# A nanobody against a Bacillales ATP-binding domain protein

A tyrosine stood out on one helix of the target, an ATP-binding domain-containing protein from Bacillales. It lay among hydrophobic side chains, with lysines on either side and loops nearby. The structures and outcomes below were all computed by a structure prediction model, and none was confirmed by experiment.

Target sequence, possibly one domain of the protein: MRYEFEEIKKMIYGFLKSEFHSLGIICKTQVQAREVNQTIKNLSKDVYLLSFDSEEYHEGIIITSTHMAKGLEFDQVIVPFVDEPTYHTELDKSLLYIACTRAMHKFDLLYSGDRTLLLRSE

Starting nanobody, numbered sequentially rather than by an antibody scheme: EVQLQASGGGLVQPGGSLRLSCAASGITRPISLMSWYRQAPGKQREVVATINKRLMTLYQDSVEGRFTISRDMAKNTVYLQMNSLKPEDTAVYFCNAEIVSGPYQEYWGQGTQVTVSS

Co-folded model of the target and the binder:
């Protein structure tokens, strides 16, 4: 299991402890969102993958991609895989911005290995 | 003062089931989070399952699909249904309650021994 998945579990615990009603786990791509869902869906009955096949929005823990997350808002957002192989272009910088702005109250960026150079505020 | 009384432990064979209960008394503020922890000999205490006041749950990988946490809000009681028990589940099980609205408070029950042995 990647280091990010242990951190995601800790953050889900913090979310459950909070007064927040919604947590978004927003990946760059739907493939990554499905990977996260496959890994964590059995940890909680409140995990829901939002994809093109989904017609309903649920309170709880939503896993999705940046494209699907446009126009949605969450109390808390987690953006996993914020590393150089995943996010390294100017377009990727815009995708990170979009994902983070889905958060109304709190967001976290997770990575293992080399953090994306896009987060250097130089 | 809040007190947590846990019960339901025991000795079972592999594949067996047990149901733990933990009742909270002395409650003056809503409990935000209730959890079951366990501690095996020589190991650190670890969270097994957690449930909040909206009945949202989180499980440890090793117990998912076999254990079910539930909560009776009216009775301030949390349960852990443990099915398909394995020797690895042998531990002292502790219930925990957290109140996070207003001043933070955390309470622990005494442990109840669960032993899974042939």

The binder's L33, T50, L58 and E98 surrounded that tyrosine, target Y13. Its CDR2 also ran alongside target residues 43 to 46, making hydrogen bonds through its backbone. Each variant was built on the best design so far, the incumbent, and compared with it.

## The two ends of CDR2

The first change was Y59->I. Binder Y59 had rested against target L43 and shared a backbone hydrogen bond with it. Predicted binding was about the same, and the starting design stayed. I59 kept the bond but lost the packing, while binder D61 no longer sat near the like-charged target E6. These effects may have cancelled, or both may have been minor.

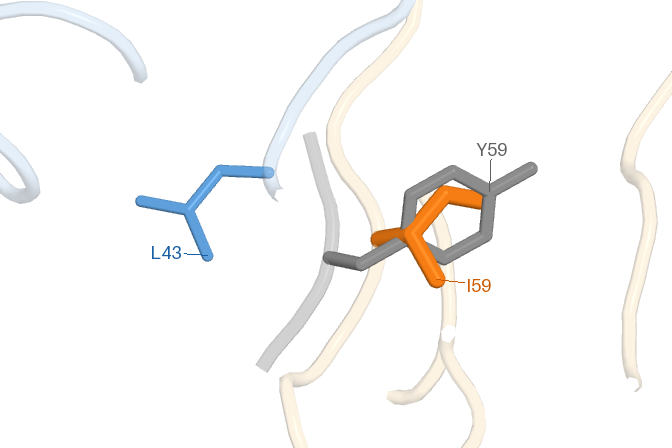
Y59->I beside target L43, with the old side chain in gray, the new one in orange and target residues in blue. The close-ups each come from a single predicted structure, whose polar contacts are dashed; the text follows the consensus of the predictions, so the two can differ.

Y59->F/Y104->N changed the same tyrosine along with one in CDR3 that only grazed target K17. This variant was predicted to bind more tightly and became the incumbent. F59 kept just the backbone bond to L43, N104 made no lasting target contact, and the D61 repulsion again disappeared. That closely resembled the isoleucine variant, so the contacts did not explain the gain, and neither change could be credited alone.

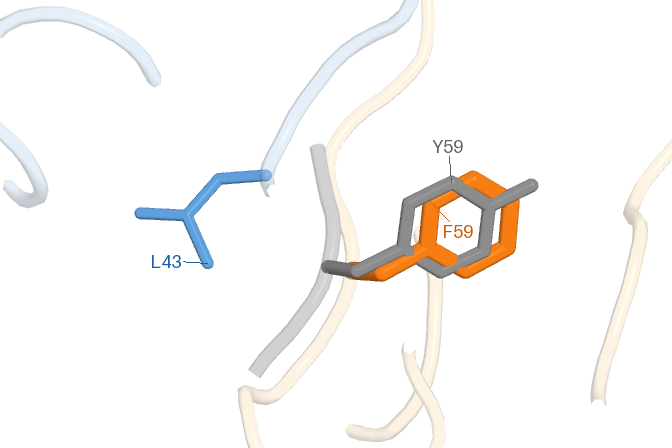
Y59->F beside target L43.

T50->H replaced a threonine that lay against target Y13. The modelled interface improved, and the change was carried forward. H50 touched the same tyrosine and found no new partner. Its flat ring may have fitted an aromatic neighbour better than the small, branched threonine did.

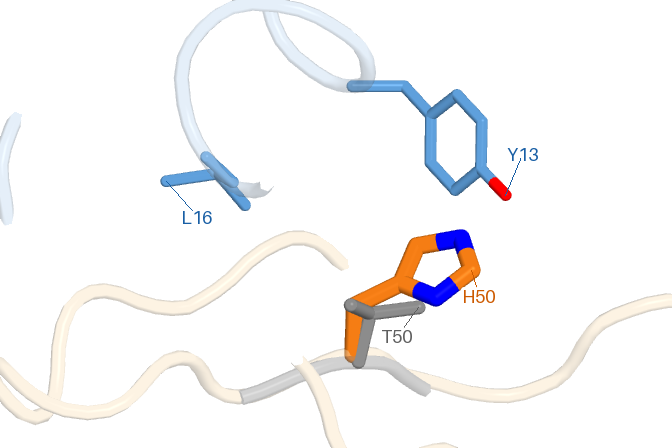
T50->H with target Y13 and L16.

## CDR2 along the target loops

T57->Y/L58->I altered two neighbours. The T57 backbone had bonded to target S44 and D46, while L58 nestled among target I12, Y13, L16 and L43. The pair performed about as well as the incumbent in silico and was not kept. Y57 held the S44 bond and leaned on S44 and K45, but lost the D46 bond. I58 reached only I12 and L16, and binder L55 lost its backbone bond to K45. The tyrosine's added packing may have offset these losses.

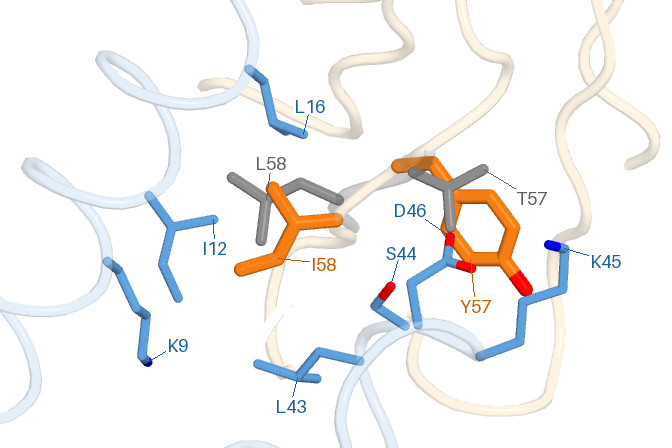
T57->Y/L58->I with target I12, L16, L43, S44, K45 and D46.

L55->S put a small polar side chain on a residue that met target K45 through a backbone hydrogen bond. Predicted binding hardly moved, and the incumbent stood. S55 made the same bond, although binder L33 slipped off target L16. The leucine side chain apparently contributed little.

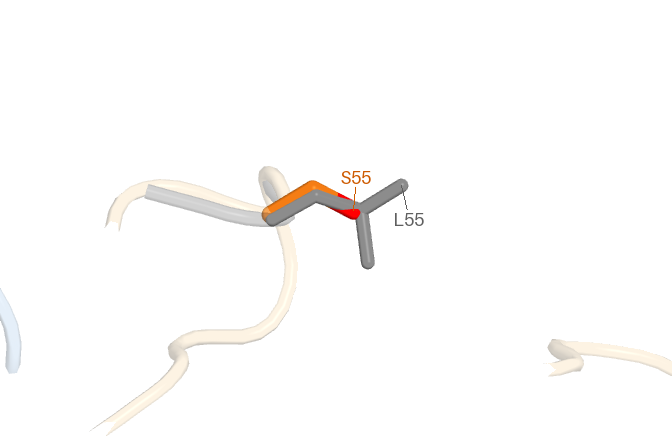
L55->S, with no target residue near enough to be drawn.

Before R54->F/T57->S, the arginine lay against target H21 and the threonine's backbone bonded to target S44 and D46. The modelled interface was about as good afterwards, and neither change was retained. F54 touched target E19 as well as H21, and S57 preserved both bonds. Elsewhere, binder F59 gained packing on target L43 and binder M56 lost it on target L16. In this pairing, neither the arginine's charge nor the threonine's methyl group seemed essential.

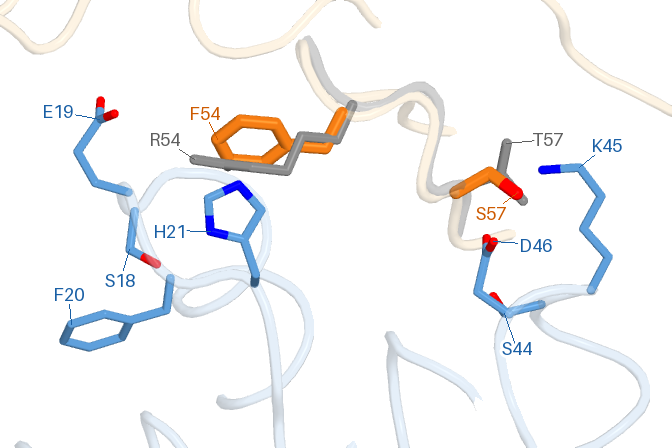
R54->F/T57->S with target S18 to H21 and S44 to D46.

## The helix face around Y13 and L16

L58->I was then tested alone, at the leucine that contacted target I12, Y13, L16 and L43. It was predicted to weaken binding greatly and was dropped. I58 lost Y13 while keeping the other partners, and the bond from binder L55 to target K45 disappeared again. Isoleucine branches closer to the backbone than leucine, which probably spoiled the fit despite similar hydrophobicity. The result also suggested that Y57 had compensated for this change earlier.

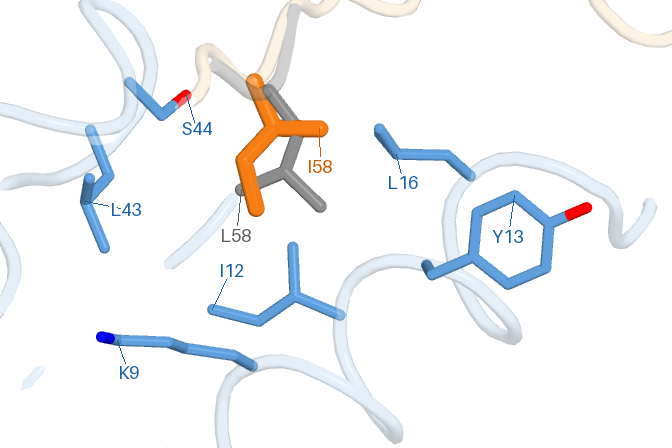
L58->I among target I12, Y13, L16 and L43.

N52->Y/L58->F introduced two aromatic rings. N52 had touched target L16 and hydrogen-bonded to its backbone, and L58 had filled the adjoining hydrophobic patch. The variant underperformed by a wide margin in silico. It could not be placed reliably on the target, so its contacts were unknown. Crowding by either ring was a plausible cause.

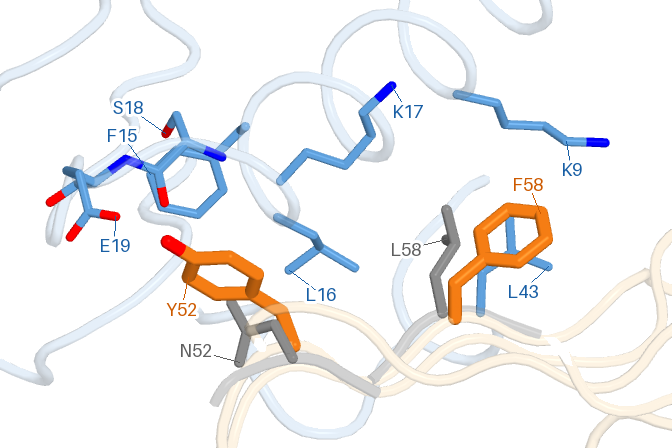
N52->Y/L58->F laid onto the incumbent's pose, with target K9, F15 to E19 and L43.

L58->V/E98->L shortened the leucine in that patch and replaced a CDR3 glutamate. E98 had hydrogen-bonded to target Y13 and lain against target K17, forming a salt bridge. The modelled interface deteriorated sharply. V58 reached only target L16, while L98 still touched K17 but could make neither polar interaction. Binder L33 and V100 also came away from K17. Both the thinner packing and the lost charge pair could have contributed.

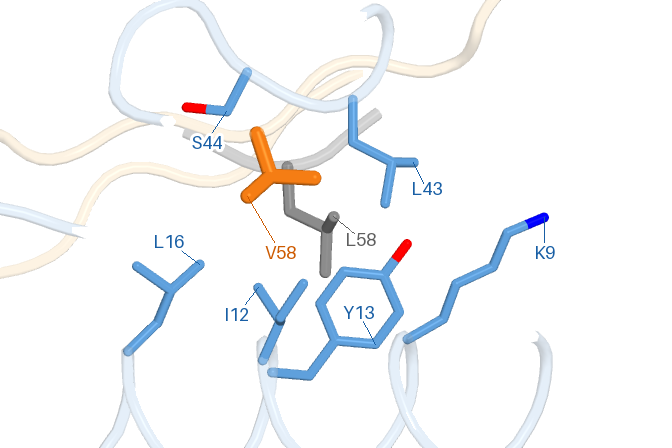
L58->V among target I12, Y13, L16 and L43.

R54->K/L58->D kept a positive charge beside target H21 and put a negative one where leucine had met target I12, Y13, L16 and L43. The variant was predicted to bind far more weakly, and no trustworthy arrangement of the complex emerged. Burying a carboxylate among hydrophobic groups is costly, which made D58 the likelier cause, though it was not tested alone.

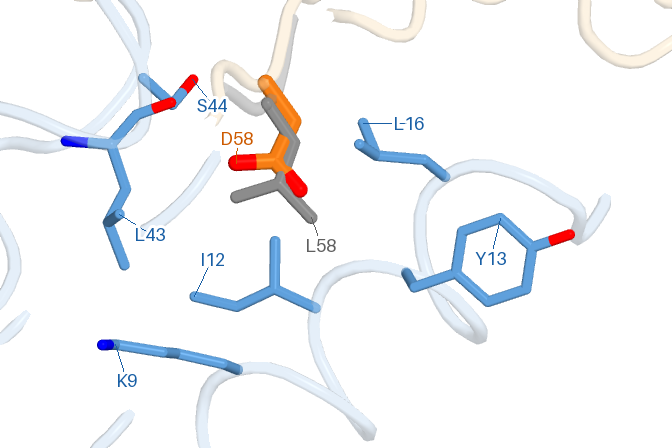
L58->D with target I12, Y13, L16 and L43.

N52->P/E98->D changed the asparagine bonded to the target L16 backbone and the glutamate that engaged target Y13 and K17. Together the changes were predicted to weaken binding severely, and the binder's position became uncertain. Proline cannot donate a hydrogen bond and restricts the backbone, while aspartate has glutamate's charge with less reach. Either could have been responsible. The incumbent was still the design carrying H50, F59 and N104.

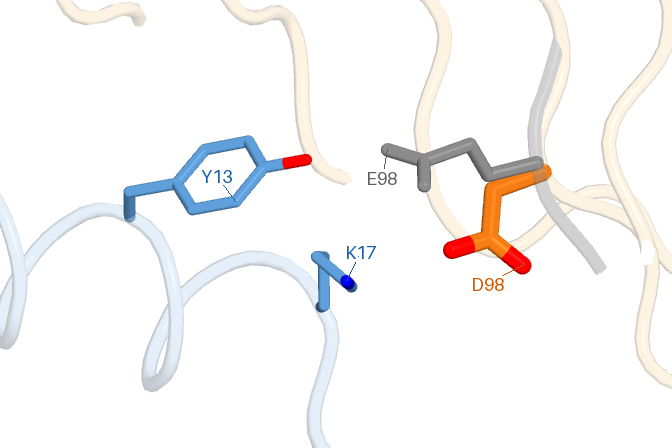
E98->D with target Y13 and K17, the variant laid onto the incumbent's pose.

## The target segment from N42 to D46

M56->L replaced a methionine tucked against target F15, L16 and D46. The variant underperformed in silico and was set aside. Yet L56 kept those partners and added target G60, binder T57 gained a bond to the target K45 backbone, and binder F59 settled against target L43. The contacts therefore did not explain the loss, although the flexible, unbranched methionine may have fitted more comfortably.

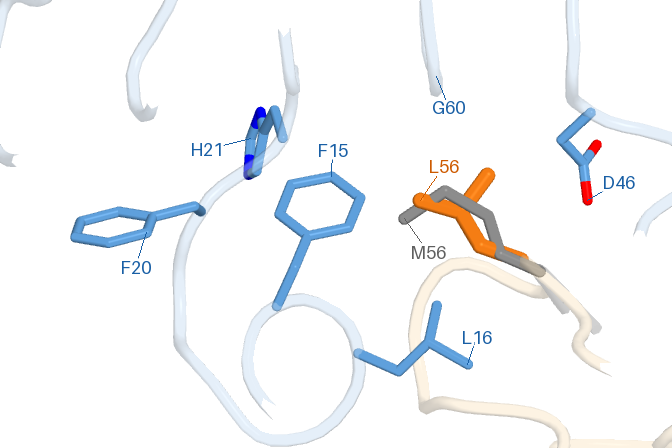
M56->L with target F15, L16, F20, H21, D46 and G60.

L55->Q returned to the residue whose backbone bonded to target K45. Predicted binding was essentially unchanged, so leucine stayed. Q55 kept the bond, as serine had, supporting the inference that this position worked through its main chain.

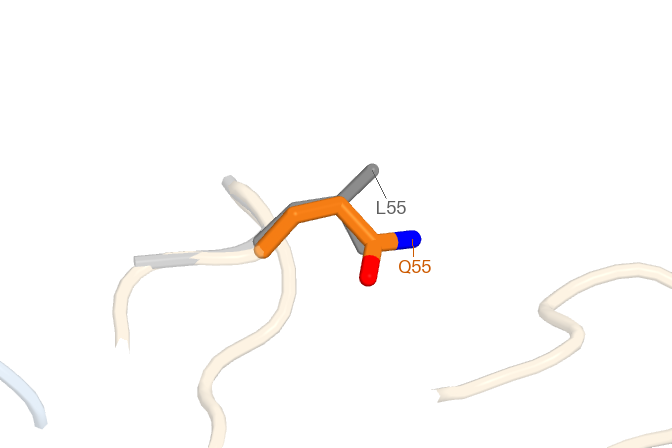
L55->Q, with no target residue within drawing range.

F59->Q exchanged a ring for an amide at a residue that had only a backbone bond to target L43. The change was predicted to strengthen binding, and this variant became the incumbent. Q59 kept that bond, packed against L43 and added a hydrogen bond to the target N42 backbone. Nearby, binder D61 gained contact with target F5, and binder E64 left N42. The gain probably came from a flexible polar side chain making a bond that tyrosine, isoleucine and phenylalanine had not.

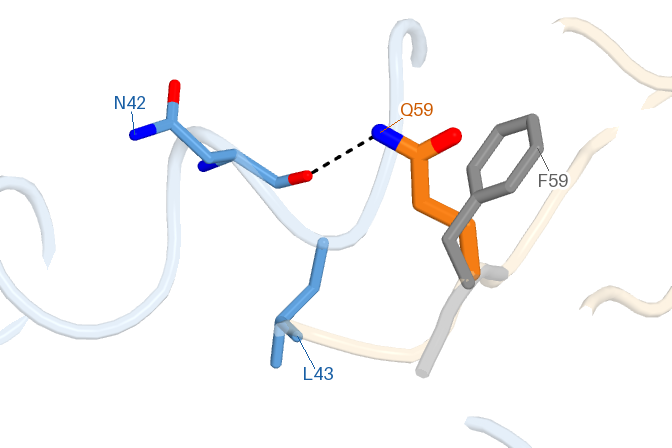
F59->Q with target N42 and L43.

## The surface between helix and loop

N52->W placed the largest side chain where asparagine had touched target L16 and bonded to its backbone. The variant was predicted to bind much more weakly and was discarded. The model found no dependable placement for it. As a single change, it showed that position 52 was sensitive in its own right, probably because a compact hydrogen-bond donor suited a spot so near the target backbone.

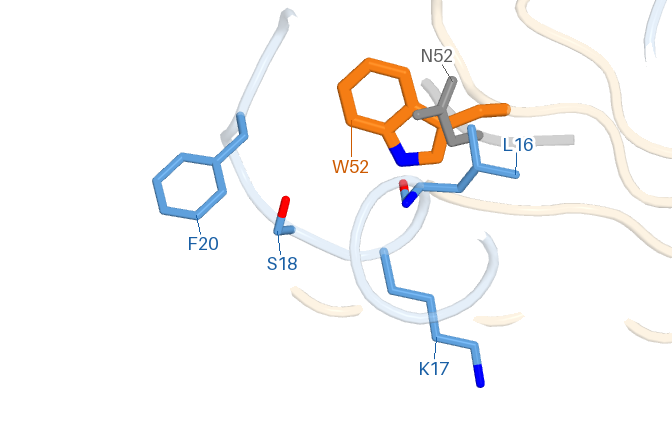
N52->W with target L16, K17, S18 and F20.

T57->W enlarged the residue whose backbone bonded to target S44 and D46. The modelled interface deteriorated, and threonine stayed. W57 spread over target L43, S44 and K45 and kept the S44 bond, but the D46 bond and binder L55's bond to K45 were lost. Both had also vanished in the Y57 variant, which came out level, so their loss was at most a partial explanation. The larger ring may have been harder to accommodate.

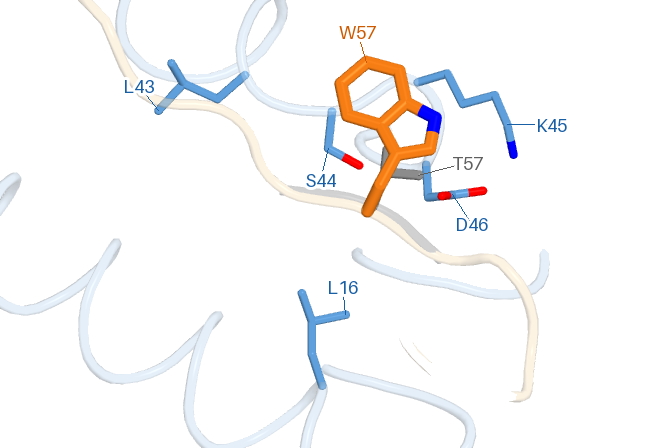
T57->W with target L16 and L43 to D46.

S32->T/L58->Y changed a CDR1 serine that brushed target L16 and K17, and the leucine that now contacted target I12, Y13 and L43. The variant underperformed heavily in silico and was not kept. T32 lay against K17, while Y58 touched target K9 and L43 and lost I12 and Y13. Binder E64 regained target N42, and binder D61 left target F5. A poor fit of tyrosine in the hydrophobic patch would agree with the other position 58 variants, though T32 could have played a part.

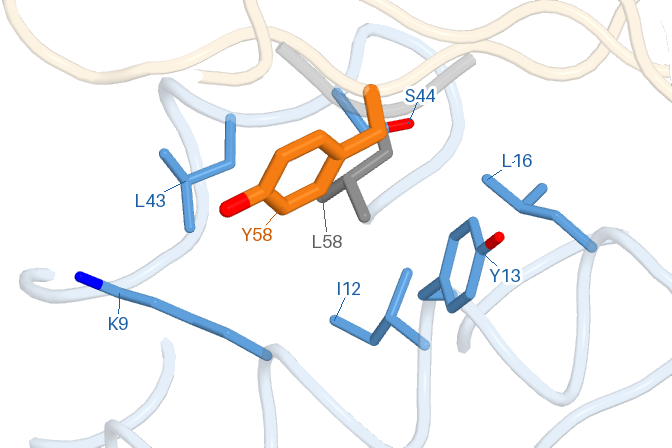
L58->Y with target K9, I12, Y13, L16 and L43.

## The whole interface

The best design carried T50->H/Y59->Q/Y104->N. It was predicted to bind far more tightly than the starting nanobody, and its interface was modelled with confidence.

Final sequence: EVQLQASGGGLVQPGGSLRLSCAASGITRPISLMSWYRQAPGKQREVVAHINKRLMTLQQDSVEGRFTISRDMAKNTVYLQMNSLKPEDTAVYFCNAEIVSGPNQEYWGQGTQVTVSS

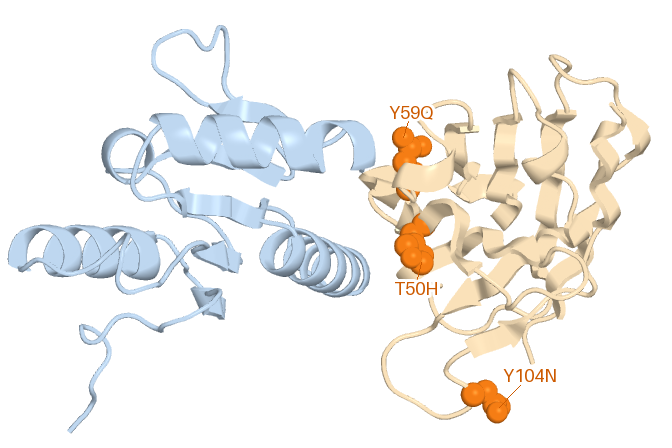
The final complex, with the target in pale blue, the binder in pale orange and the side chains that differ from the start as orange spheres.

The predictions favored a binder that laid its CDR2 backbone along target L43 to D46 and fitted closely against the neighbouring helix. They preferred leucine at binder position 58, against target I12, Y13 and L43, and methionine over leucine at 56, against target F15 and L16. Around this core they favored histidine at 50 beside target Y13, and amides that could bond to the target backbone: a compact asparagine at 52 and a longer glutamine at 59. Glutamate at 98 appeared well matched to target Y13 and K17, although it was never changed alone.

Binder position 55 tolerated polar replacements, and phenylalanine at 54 was accepted together with serine at 57. The predictions argued against tryptophan at 57, against bulky rings or proline at 52, and against shortened, charged or aromatic side chains at 58, though several of these were seen only in pairs. Even isoleucine alone at 58 was strongly disfavored, suggesting that this patch required a matching shape as well as a hydrophobic side chain.